# Editing a nanobody against a DUF4442 domain-containing protein

The target is a DUF4442 domain-containing protein from Flavobacteriales.

Target sequence: MSNYKYRIFMLFKLPAAWLMGVKVSMINNSSCICTLKYRWINQNPFKSIFWAAQGMAAEFATGVLLMREIELSNKNISMLLVDLEGNFTKKAIGKISFKCDKGLMIKEEVSSLNSQKTKSTIWIDSIGIDETGQEVSKFKFNWSILLKK

Starting nanobody, numbered sequentially along the chain: EVQLQASGGGFVQPGGSLRLSCAASGYDLSDDAVGWFRQAPGKEREFVSAISPPGIGITYYADSVKGRFTISRDNSKNTVYLQMNSLRAEDTATYYCAPLLLGFFTDGEEDYGYWGQGTQVTVSS

A model of the two together, with the target as the first chain:
Amino acid sequence: MSNYKYRIFMLFKLPAAWLMGVKVSMINNSSCICTLKYRWINQNPFKSIFWAAQGMAAEFATGVLLMREIELSNKNISMLLVDLEGNFTKKAIGKISFKCDKGLMIKEEVSSLNSQKTKSTIWIDSIGIDETGQEVSKFKFNWSILLKK
Amino acid sequence: EVQLQASGGGFVQPGGSLRLSCAASGYDLSDDAVGWFRQAPGKEREFVSAISPPGIGITYYADSVKGRFTISRDNSKNTVYLQMNSLRAEDTATYYCAPLLLGFFTDGEEDYGYWGQGTQVTVSS
């Protein structure tokens, strides 16, 4: 059953990411790993993975942890990506793993929202590692969260 | 409270057909994707089929049922259907439906208080 959960979510809610081949390989309370494999459909003209396809996988690793904490908080919190930074250090070829390990920090920030602090912005990074263990890219995503009445 | 109830099960001979219905109270199914699952005695609950929220028309099937089962929805009746054709003995199970996006990150199957009792499908003799 869990094998289909994130596949169905992406198919119905993030079809572009599903089409590019973004998959969740691991998720727990502190971290998430999303994978992306080089394929013709997600390539750039130089036969490596397009930066935006990398961005989809990297972003989802951060966003899924935030969505999870918001749901678990049972608070009416909205989220919005308001900024991003990317650094690309190696061609993304083969299978790339994008990891976010900031789940505890995310939980703390969501928990801090209350009637006195209704808004926050948080930078959350996601690092892409190839099959040789080398970093190919690093993304930072600035998420805005707002406690609604 | 949200309740989904599967119905339409029964006894059927191999090669026969049944249509299951999934009705909801306290929840508008047009706001969600809906999945069908089944569980045979002594086995884990397994995925059968899913249908997207309305307007998109995307459906998805487990390999074991492709070409034999068809999922559909009727939003005017707040109901999702599973048409099961060419039934086989291995399709015998209790069938359940559930909203797939409501409470998505809630842990554990008991946290899906939306499963209902399910409906028995028996393919035999």

All structures and binding effects here come from computation rather than measurement.

## S to G at position 52, L to K at 101, F to V at 104

Problem: Binder S52, in CDR2, rests on target F12. In CDR3, L101 touches target K13, while F104 lies against target K5, Y6 and F9 and makes backbone hydrogen bonds to K5 and E71. Would editing them to G, K and V leave binding unaffected?

Solution: No, predicted binding rises sharply, making this the best design so far. G52 grazes target F12, K101 has no steady partner, and V104 meets target E71. The pose shifts, bringing binder L102 onto target I8, F9 and F12, and binder F105 onto the patch F104 vacates. This hydrophobic repacking may explain the gain, though no single edit can be credited here.

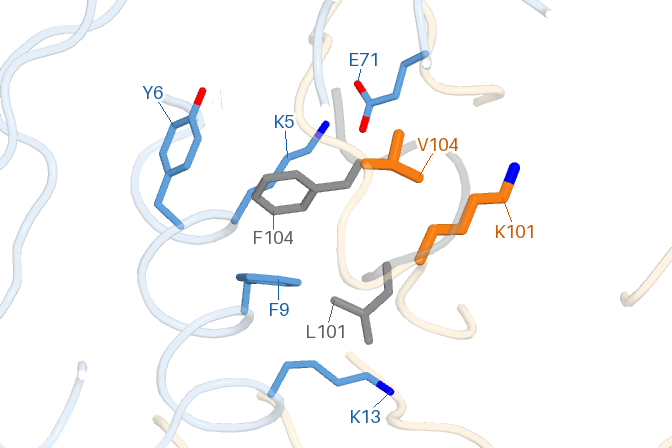
F to V at position 104 and L to K at 101 (old side chains gray, new orange), with target K5, Y6, F9, K13 and E71 (blue). Here and below, any dashes link polar atoms that lie close in one sampled model; a bond that most other predictions lack is treated as absent in the text.

## G to Y at position 103, F to W at 105, E to D at 109

Problem: In CDR3, G103 skims target F9, M67 and E71, F105 nestles among target K5, Y6, F9, V64, M67 and R68, and E109 lacks a stable contact. Do Y, W and D in their places improve binding?

Solution: No, predicted binding is far worse, with no reliable pose, and the edits are dropped. The larger rings may crowd the loop against the target's helices.

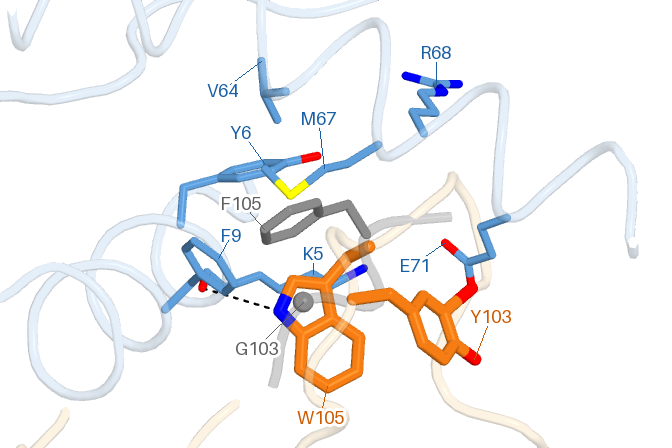
F to W at position 105 and G to Y at 103, with target residues including F9, M67 and E71.

## T to V at position 106

Problem: T106, in CDR3, touches target R68, E71 and L72, with backbone and side-chain hydrogen bonds to E71. Does the V variant hold on more tightly?

Solution: Seemingly yes, and the predicted gain makes it the best design so far. V106 keeps the backbone bond and lies against target E71 and L72, while binder Y60 gains target W18. A methyl replaces the hydroxyl, probably suiting hydrophobic L72 well enough to outweigh the lost side-chain bond.

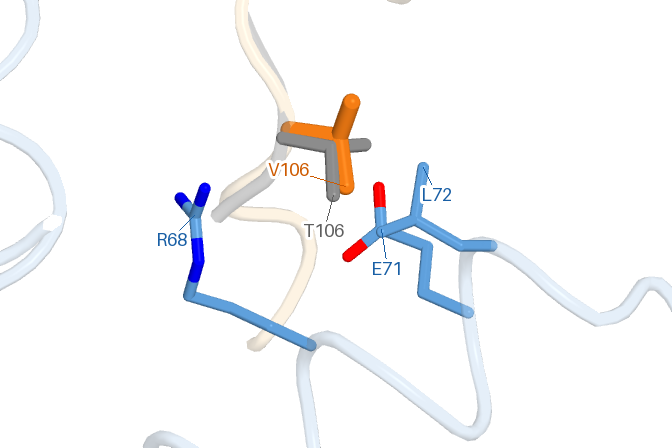
T to V at position 106, with target R68, E71 and L72.

## G to R at positions 52 and 103

Problem: Binder G52 lightly touches target F12, and binder G103 brushes target F9, M67 and E71. Is it true that R at both would leave binding unaffected?

Solution: No, computed binding drops steeply, and the design is discarded. No dependable complex emerges, perhaps because a long, charged side chain cannot fit at one or both sites.

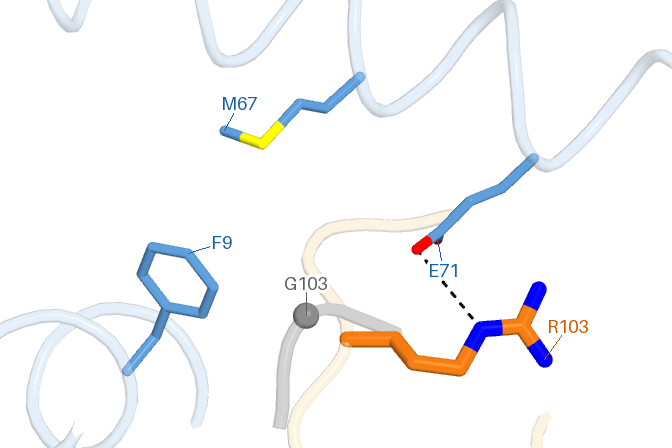
G to R at position 103, with target F9, M67 and E71.

## L to R at position 100, D to L at 107

Problem: In CDR3, L100 leans on target I8, and D107 just reaches target S2. Do R100 and L107 make the nanobody bind better?

Solution: No, it is predicted to bind much worse, and neither edit stays. Its placement is uncertain. A charge beside hydrophobic target I8 is a plausible cause, but either edit could be responsible.

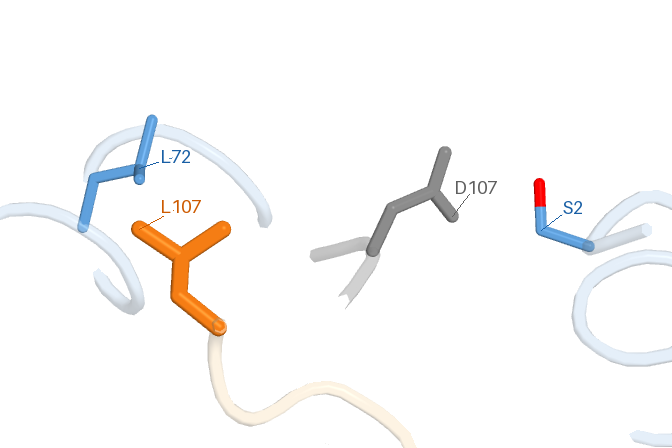
D to L at position 107, overlaid on the earlier pose, with target S2 and L72.

## V to F at position 104

Problem: V104, in CDR3, now only grazes target K5 and E71. Does restoring the original F tighten the grip?

Solution: Seemingly not; the modelled grip loosens greatly, no clear pose remains, and V stays. With binder F105 occupying its former patch, the ring may have nowhere to go.

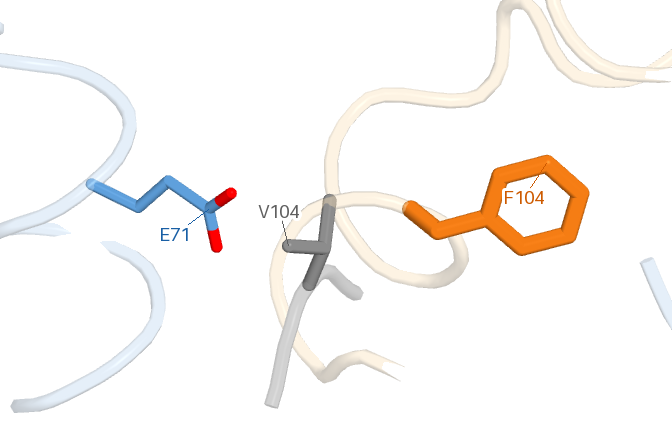
V to F at position 104, with target E71.

## G to P at position 103

Problem: G103, in CDR3, sits at the edge of target F9, M67 and E71. Would P leave binding unaffected?

Solution: No, predicted binding falls a long way, so G is kept. The nanobody finds no convincing position, possibly because proline forbids a backbone shape that glycine allows.

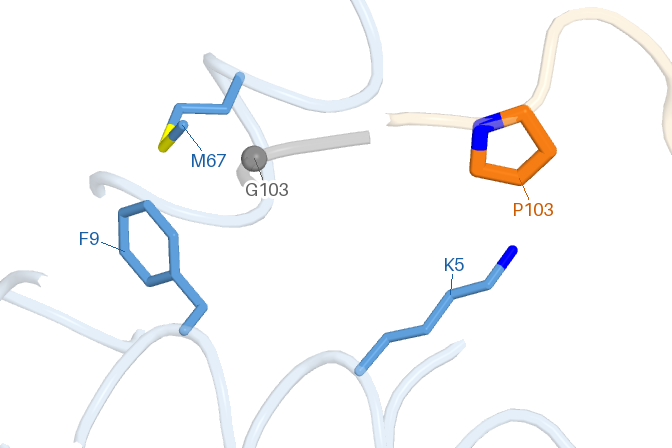
G to P at position 103, overlaid on the earlier pose, with target K5, F9 and M67.

## I to V at position 51

Problem: I51, in CDR2, makes marginal contact with target F12. Does the shorter V improve binding?

Solution: No, computed binding stays about the same, and I is retained. V51 is just as peripheral to target F12, so the missing methyl probably contributes little.

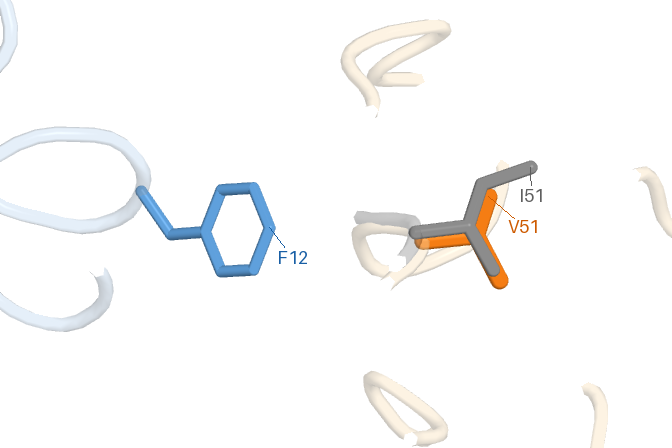
I to V at position 51, with target F12.

## A to F at position 33

Problem: A33, in CDR1, sits against target F12. Does the F variant hold the target more tightly?

Solution: Seemingly not; its predicted hold is far weaker, its pose is unresolved, and A stays. Alanine already reaches the target's ring, so there is probably no room for another ring.

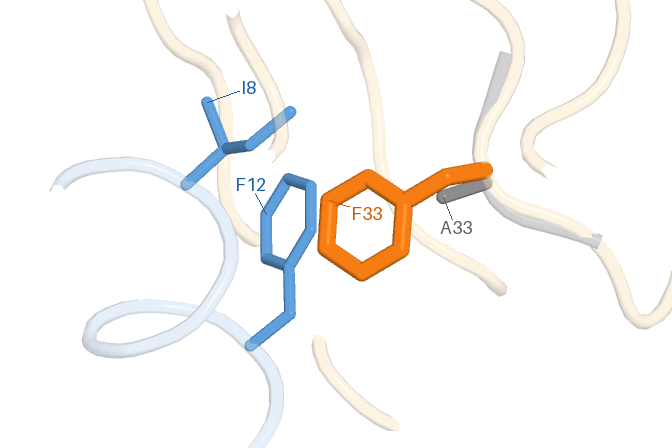
A to F at position 33, overlaid on the earlier pose, with target I8 and F12.

## V to I at position 104

Problem: Binder V104 scarcely meets target K5 and E71. Is it true that the similar I would leave binding unaffected?

Solution: No, modelled binding drops sharply, without a trustworthy pose, and V remains. Such light contacts do not explain why one extra carbon costs so much.

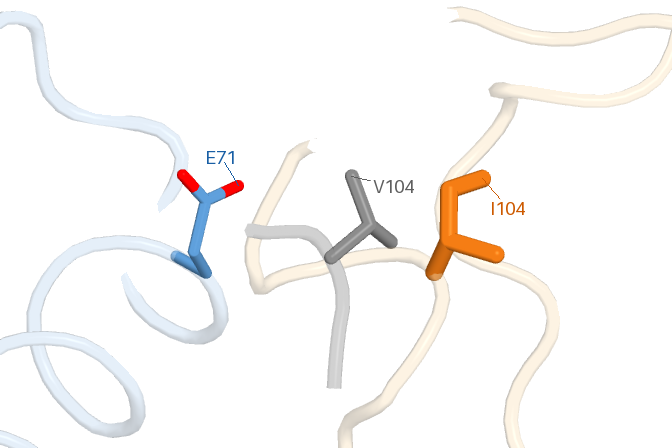
V to I at position 104, with target E71.

## G to N at position 52

Problem: G52, in CDR2, only brushes target F12. Does N make the nanobody bind better?

Solution: No, predicted binding is about level, and the edit is not adopted. N52 settles against target F12, but binder L102 loses target I8 and F9, which may cancel the benefit.

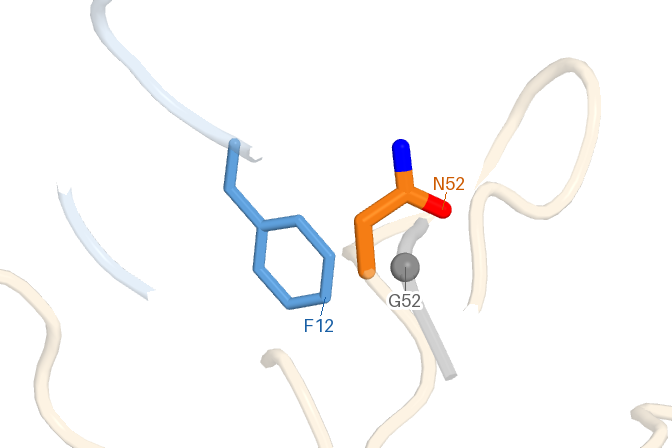
G to N at position 52, with target F12.

## E to W at position 110

Problem: E110, in CDR3, lies against target K5 and forms a salt bridge with it. Does the W variant grip more tightly?

Solution: Seemingly not; its computed grip loosens, so E stays. W110 touches target K5 and I8 but cannot pair with the lysine's charge. Among other shifts, binder L102 loses target I8 and binder F105 loses target K5. The new packing apparently fails to repay these losses.

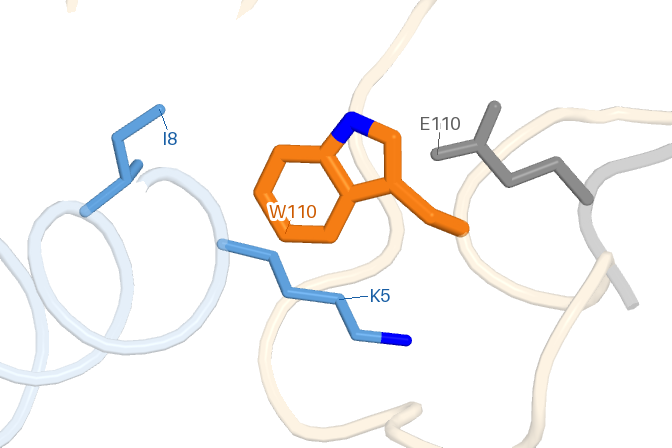
E to W at position 110, the old binder overlaid on the new pose, with target K5 and I8.

## G to R at position 103

Problem: Binder G103 makes faint contact with target F9, M67 and E71. Would R here alone leave binding unaffected?

Solution: No, predicted binding plunges, no settled arrangement appears, and G is kept. This edit alone could account for the earlier result with two arginines. As with P, the loop seems to need glycine's small size or flexibility.

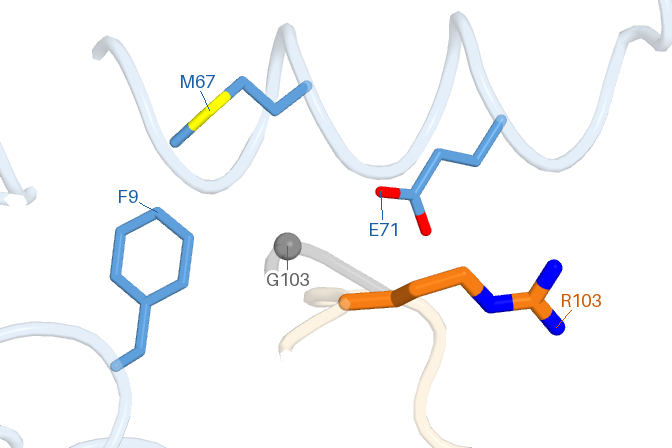
G to R at position 103, with target F9, M67 and E71.

## G to S at position 52, L to S at 102, V to F at 104

Problem: Binder G52 skims target F12, and binder V104 skims target K5 and E71, while L102, in CDR3, presses on target I8, F9, F12 and K13. Do S52, S102 and F104 improve binding?

Solution: No, expected binding is far worse, the docking is unreliable, and all are dropped. F104 alone is already very costly, so any harm from losing the leucine's hydrophobic contacts cannot be separated out.

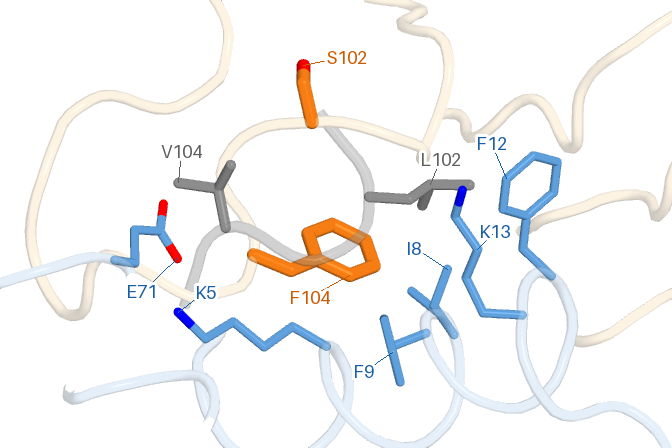
L to S at position 102 and V to F at 104, with target residues including I8, F9, F12 and E71.

## G to S at position 52, D to H at 107

Problem: G52, in CDR2, hardly reaches target F12, and D107, in CDR3, grazes target S2. Does the variant with S52 and H107 hold on more tightly?

Solution: Seemingly yes; predicted binding improves, and both edits are kept. S52 rests on target F12. H107 makes backbone hydrogen bonds to target K5 and E71, and its side chain lies against E71 and hydrogen-bonds to it. A donor probably suits that acidic residue better than aspartate does, though neither edit is tested alone.

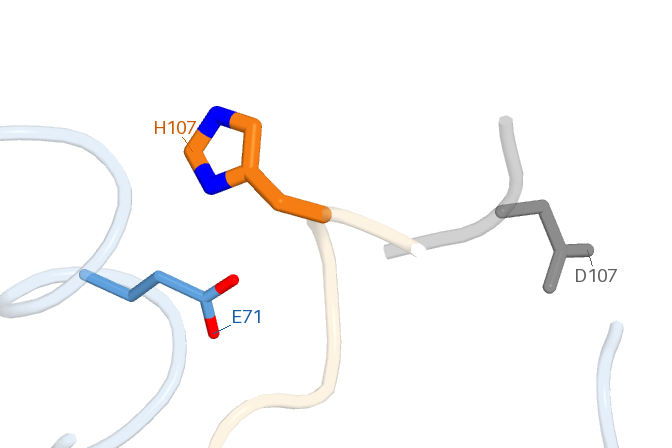
D to H at position 107, the old binder overlaid on the new pose, with target E71.

## What this target wants from a binder

Best design overall: EVQLQASGGGFVQPGGSLRLSCAASGYDLSDDAVGWFRQAPGKEREFVSAISPPGIGITYYADSVKGRFTISRDNSKNTVYLQMNSLRAEDTATYYCAPLKLGVFVHGEEDYGYWGQGTQVTVSS

It carries K101, V104, V106 and H107, with position 52 back at its original S. Its interface is confidently modelled, and its predicted binding is far better than the starting nanobody's.

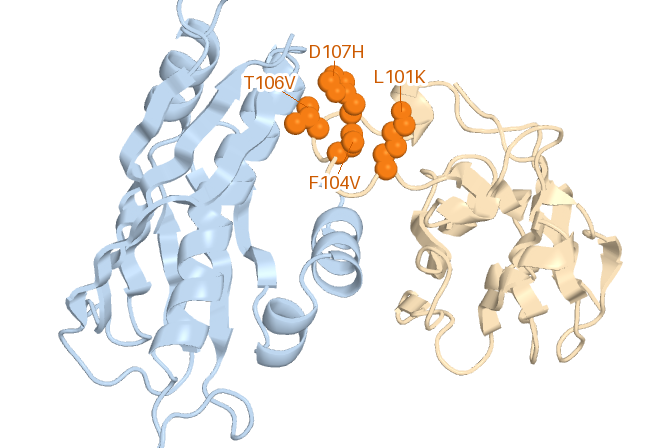
The whole final complex, target pale blue and binder pale orange, with side chains that differ from the start as orange spheres.

The predictions favor hydrophobic cover for the target's helices. Binder L102 lies on target I8, F12 and K13, and binder F105 fills the patch around target Y6, F9, V64 and M67, although neither is edited alone. Framework aromatics F37, F47 and Y60 extend the cover to target Y4, L11 and W18. Beside target F12, modest side chains fit: A at binder position 33, and G, S or N at 52.

Around target E71, the predictions favor backbone hydrogen bonds from binder positions 105 to 107, with nonpolar V at 106 and probably a donor such as H at 107. They also favor an acid at binder position 110 to pair with target K5.

They weigh against a bulky ring at binder position 33, replacing G103, or enlarging V104 even slightly. Less certainly, they discourage trading binder L100 or L102 for a charged or polar residue.